# Varying an antibody against a DUF493 domain

The surface this antibody covered on its target, a DUF493 domain-containing protein from Planctomycetaceae, spanned several strands, nearby loops and parts of the helices. It mixed leucines and isoleucines with polar and charged side chains. All structures and outcomes here were computed rather than measured, so the real molecules may behave differently.

Target sequence: MKNHLPPQDLLEATHDFPCPYTFKIIGLANESFIQDVVSAVRKGMQFDFDPPYESRESSGGKHIALTFEPVAENSTQVLSVYSEIQTIEGVILLL

Starting antibody Fv: VH: EVQLVQSGAEVKKPGASVKVSCKASGYDFERYAMHWVRQAPGQGLEWIGGILPIIEEPKYRQKFQGRVTMTADTSTSTVYMELSSLRSEDTAVYYCARAEVPVGLGIFGSPFDVWGQGTLVTVSS VL: DVQVTQSPSSLSASVGDRVTITCRSSQSLRLDYDKELLSWYLHKPGKAPQLLIYEVSNRASGVPDRFSGSGSGTDFTLTISSLQPEDFATYYCMQTASAPPTFGQGTKVEIK

HC and LC mark residues of the antibody's heavy and light chains, and residues without a chain label belong to the target. Numbering runs sequentially along each chain. Each trial was built on the running best and compared with it, beginning with the starting design.

## Trial 1: HC L52R + HC V103L

With HC L52R + HC V103L, predicted affinity was far lower. Originally, HC L52 lay against target L93 and L95, while HC V103 sat among H4, P6, Y82 and L94. The variant could not be placed reliably, leaving its contacts unknown, though a charged arginine would plausibly suit those leucines poorly.

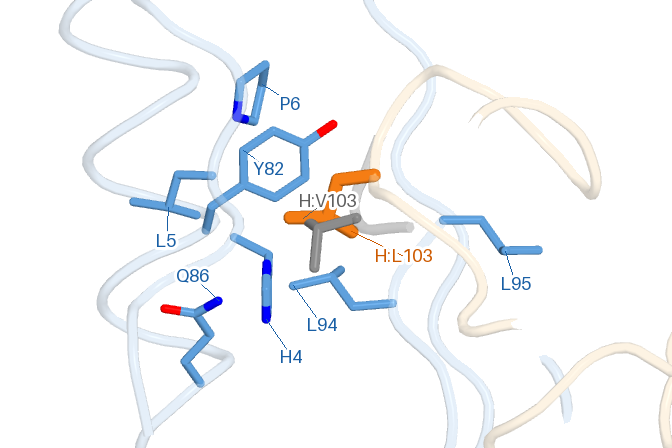
HC V103L near target H4, P6, Y82 and L94, with the old side chain gray, the new one orange and target residues blue. Throughout, dashed lines are the polar contacts of just the one model drawn; the text counts only contacts that most of the models share.

## Trial 2: HC L52G + HC V103L

Pairing HC L52G + HC V103L also lowered predicted affinity sharply, again without a trustworthy pose. Glycine has no side chain to cover L93 and L95, but the HC V103L replacement shared with the first trial could equally have been responsible.

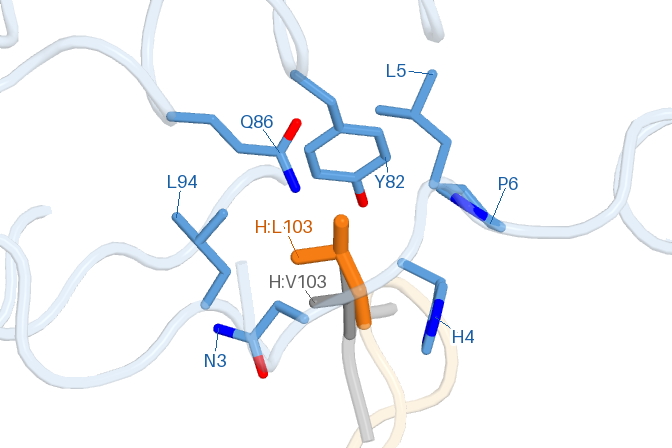
HC V103L among target N3, P6, Y82 and L94.

## Trial 3: HC V103M + HC G106M

Predicted affinity fell with HC V103M + HC G106M. Both positions lie in CDR-H3, the third heavy-chain binding loop, where HC G106 had only grazed L95. Two long methionines may have crowded the loop, but the modelled complex was too uncertain to tell.

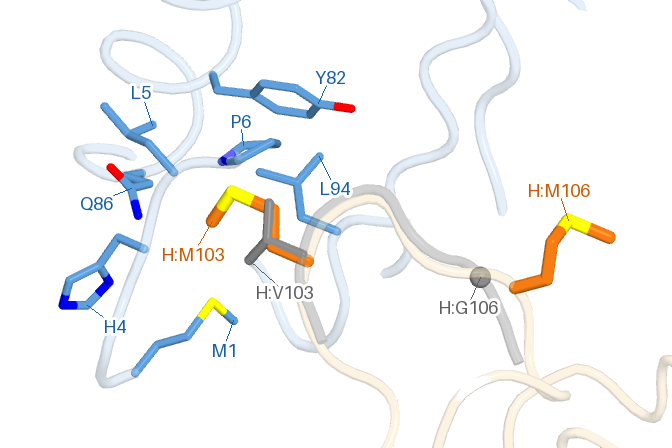
HC V103M + HC G106M with target H4, P6, Y82 and L94.

## Trial 4: LC D32S

LC D32S raised predicted affinity and was carried forward. The old aspartate in CDR-L1 had held a negative charge close to target D9, also negative. The small, neutral serine rested against D9 and L10, and probably helped by relieving that repulsion.

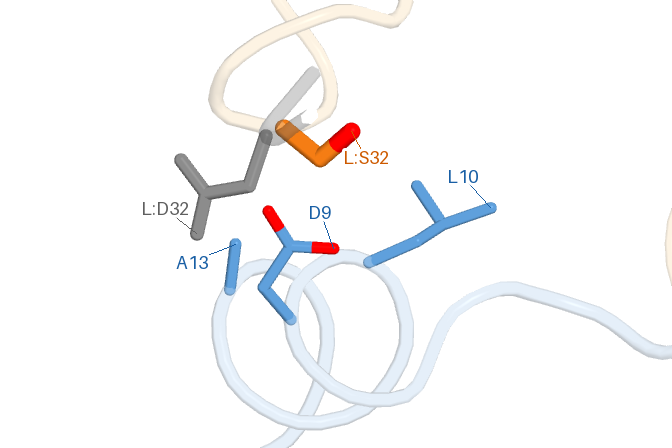
LC D32S beside target D9, L10 and A13.

## Trial 5: HC E57D + HC V101W

The combination HC E57D + HC V101W gave much lower predicted affinity. HC E57 had formed salt bridges with K24 and R56, whereas the shorter aspartate reached only K24. The bulky tryptophan met L95 instead of the valine's partner, L93. Either change could have been costly, and a new contact between HC L105 and L10 did not compensate.

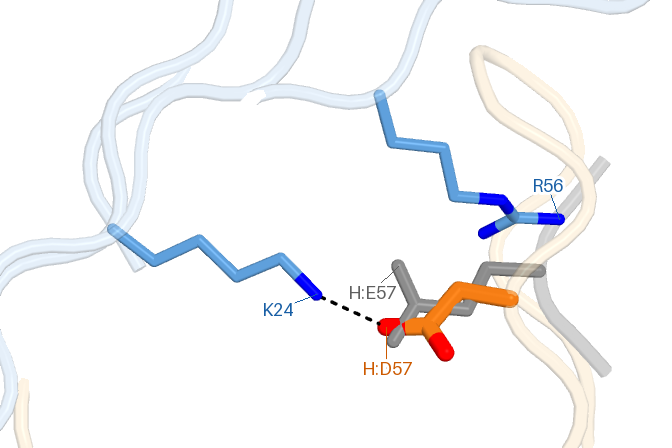
HC E57D with target K24 and R56.

## Trial 6: LC L31D + LC Y33F

LC L31D + LC Y33F left predicted affinity about the same, so the running best stood. The aspartate largely gave up the leucine's contact with L10, and the phenylalanine lay against L5 and P6 in place of a backbone hydrogen bond to D9. LC S32 also left L10, but LC R30 and LC D34 reached it, suggesting that the loop traded one set of contacts for a comparable one.

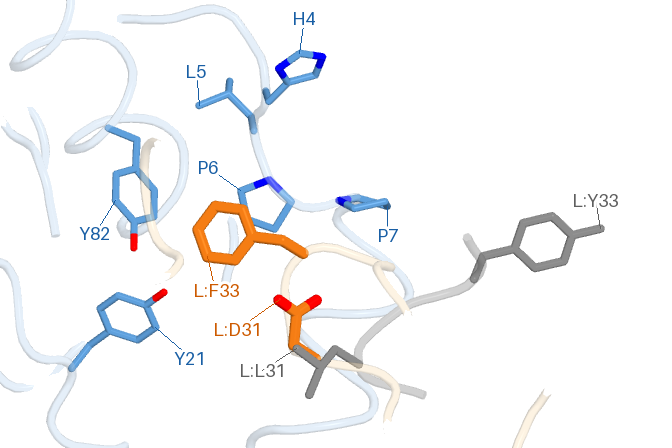
LC L31D + LC Y33F near target L5, P6 and P7, with the old binder overlaid on the new pose.

## Trial 7: HC V103T + LC S32D

Predicted affinity was lower for HC V103T + LC S32D. Threonine kept the contacts with Y82 and L94 and added L5, but brought a hydroxyl into largely nonpolar surroundings. The aspartate restored negative charge near D9 and lost L10, while HC E56 lost its hydrogen bond to S59. Reversing trial 4 may alone explain the decline.

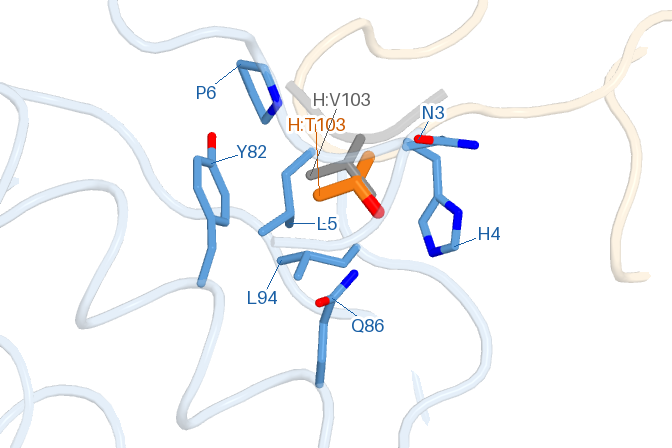
HC V103T amid target L5, Y82 and L94.

## Trial 8: HC G104D

On its own, HC G104D lowered predicted affinity. The glycine had shared a backbone-to-backbone hydrogen bond with L95. Aspartate instead touched P6 and hydrogen-bonded to Y21, and HC V101 came away from L93. Glycine's small size and flexibility probably let the loop settle against the strand.

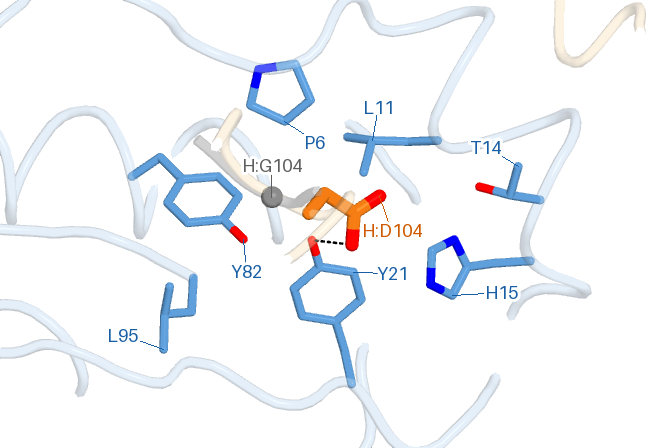
HC G104D with target P6, Y21 and L95.

## Trial 9: HC E56Q

The replacement HC E56Q led to lower predicted affinity. The glutamate had made a backbone hydrogen bond to R56 and another hydrogen bond to S59, but glutamine held no lasting contact. As the two are nearly the same size, charge or hydrogen-bonding pattern likely made the difference.

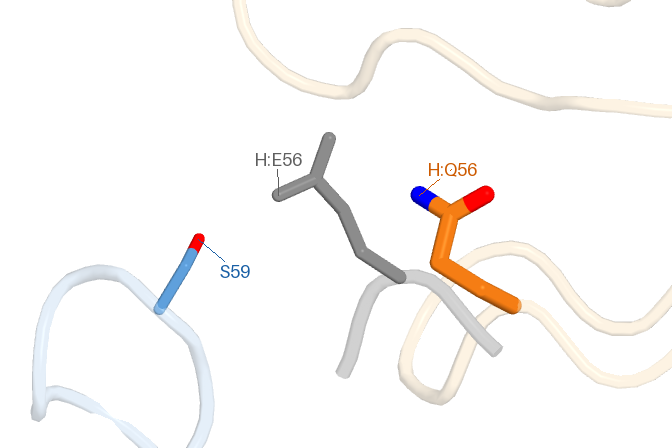
HC E56Q and target S59.

## Trial 10: HC I54V + HC V103I

Predicted affinity rose with HC I54V + HC V103I, and both joined the running best. HC V54 kept the contacts with I26, H63 and I92, while HC I103 reached beyond Y82 and L94 to N3, P6 and Q86. Elsewhere, HC E30 gained a hydrogen bond to H63 and HC G104 lost its bond to L95. Fuller packing by the isoleucine is a plausible explanation, although neither replacement was tested alone.

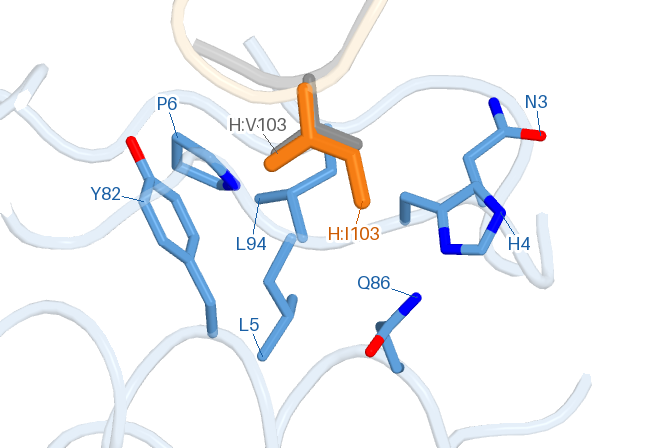
HC V103I among target N3, P6, Y82, Q86 and L94.

## Trial 11: LC S32R + LC Y33F

LC S32R + LC Y33F came out lower in predicted affinity. Although opposite in charge to D9, the arginine found no stable partner and gave up the serine's contacts with D9 and L10. The phenylalanine touched L10 but lacked the backbone hydrogen bond to D9. Arginine may simply have been too long for this spot.

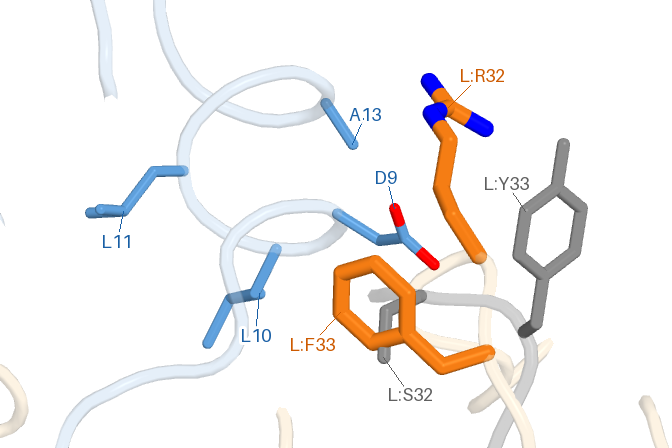
LC S32R + LC Y33F near target D9, L10 and A13.

## Trial 12: LC S32G

Predicted affinity was essentially unchanged by LC S32G, and serine stayed. Glycine only brushed D9, L10 and A13, so the serine's closer packing seemed dispensable. This suggests that trial 4 worked mainly by removing the aspartate.

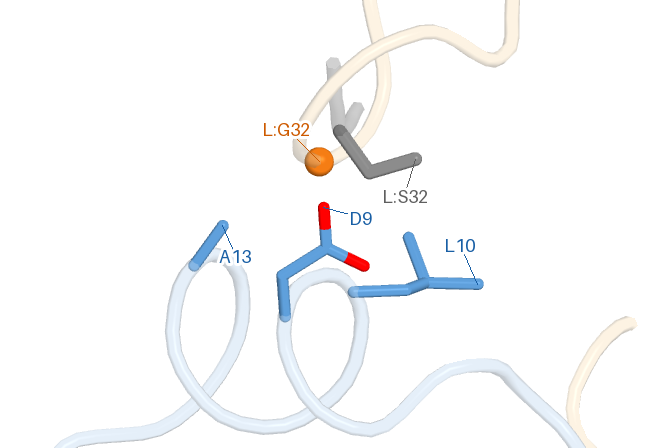
LC S32G beside target D9, L10 and A13.

## Trial 13: HC R31L

With HC R31L, predicted affinity dropped. The CDR-H1 arginine had touched M1 and I92 and donated a hydrogen bond to the I92 backbone, which a leucine side chain cannot do. Leucine lay against H63, I92 and L93 in a shifted pose. Despite some new contacts, HC V54 lost I92 and HC I55 lost I26, suggesting that the arginine helped position the neighboring loop too.

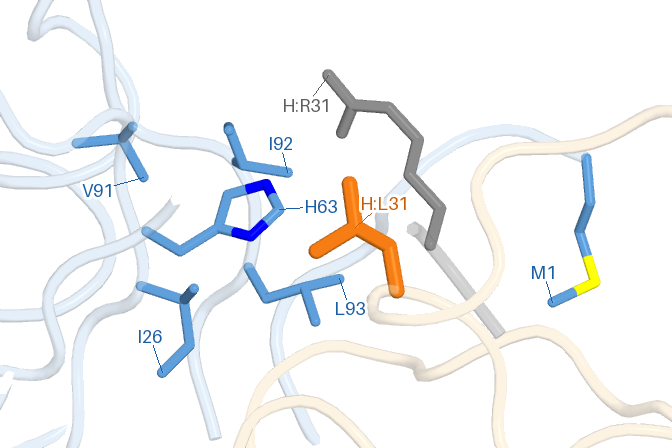
HC R31L with target M1, H63, I92 and L93.

## Trial 14: HC I55Y + HC V101W

Far lower predicted affinity followed HC I55Y + HC V101W. HC I55 had nestled among I26, S58, H63, I64 and A65, and HC V101 against L93. No dependable pose emerged, so crowding by the large aromatic rings remained a guess.

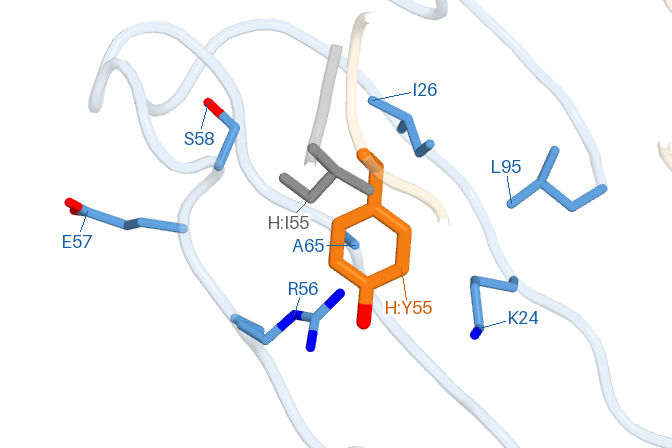
HC I55Y near target I26, R56, S58 and A65.

## Trial 15: HC I55D + LC L31V

HC I55D + LC L31V reduced predicted affinity. The aspartate gained salt bridges with K24 and R56 and kept I26, but lost the packing against S58, H63, I64 and A65. LC V31 still touched L10, as the leucine had. The new charge pairs may not have repaid the lost packing and the cost of drawing aspartate out of water.

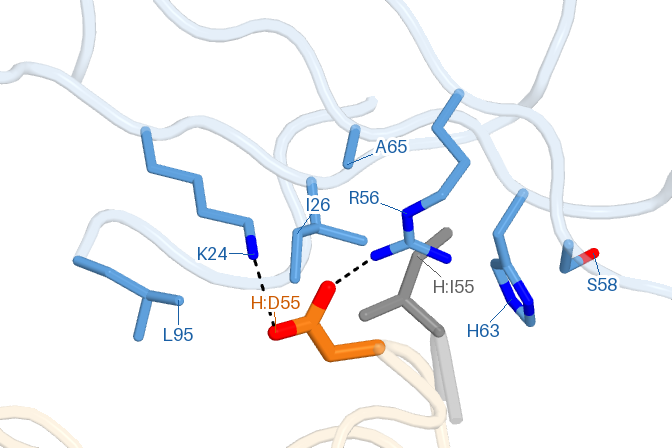
HC I55D with target K24, I26 and R56.

## Trial 16: HC E30L + HC G109A

Predicted affinity was higher with HC E30L + HC G109A, and both were kept. Leucine rested against H63, replacing the glutamate's hydrogen bond there and its salt bridge with K62. Neither HC G109 nor HC A109 made persistent target contact. HC E56 gained a hydrogen bond to the S59 backbone and HC L105 reached L10, while HC E57 lost R56 and HC I103 lost Q86. These exchanges did not clearly explain the gain.

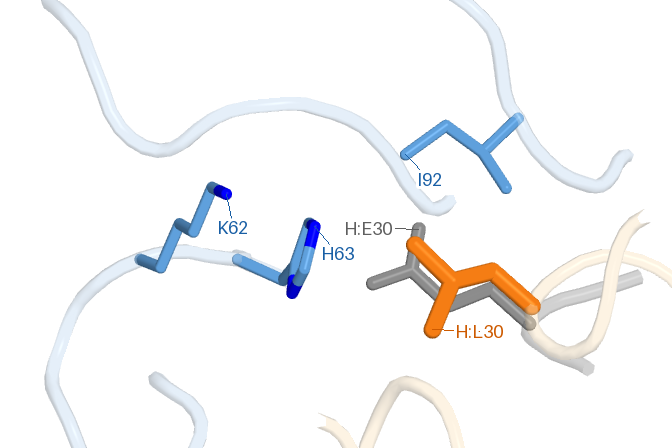
HC E30L beside target K62, H63 and I92.

## The best design

The design from trial 16 ranked best overall, with far higher predicted affinity than the start and a confidently modelled interface. It carried HC E30L + HC I54V + HC V103I + HC G109A + LC D32S.

Final sequence: VH: EVQLVQSGAEVKKPGASVKVSCKASGYDFLRYAMHWVRQAPGQGLEWIGGILPVIEEPKYRQKFQGRVTMTADTSTSTVYMELSSLRSEDTAVYYCARAEVPIGLGIFASPFDVWGQGTLVTVSS VL: DVQVTQSPSSLSASVGDRVTITCRSSQSLRLSYDKELLSWYLHKPGKAPQLLIYEVSNRASGVPDRFSGSGSGTDFTLTISSLQPEDFATYYCMQTASAPPTFGQGTKVEIK

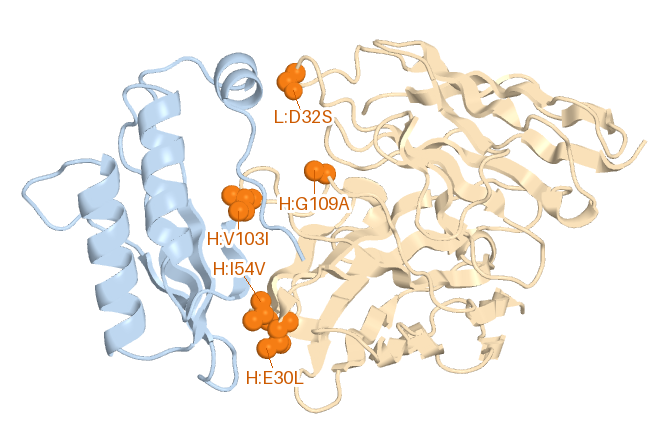
The whole final complex, with the target pale blue, the binder pale orange and side chains that differ from the start as orange spheres.

## What this target wants from a binder

The predictions favored a core of medium-sized aliphatic side chains: HC L52 and HC V101 on the strand bearing L93 and L95, HC V54 and HC I55 around I26 and H63, and HC I103 among P6, Y82 and L94. Variants with aromatic or charged residues in this core fared worse, as did those with leucine, methionine or threonine at HC 103, though each carried a second replacement.

Around the core, the models favored specific polar partners: HC R31 for the backbone of V91 and I92, HC E56 for S59, and probably HC E57 for K24. They preferred glycine to aspartate at HC 104, and a small, neutral residue at LC 32. On these predictions, the things to avoid are a negative charge at LC 32 facing D9, very bulky residues in the core, and salt bridges gained at the expense of hydrophobic packing.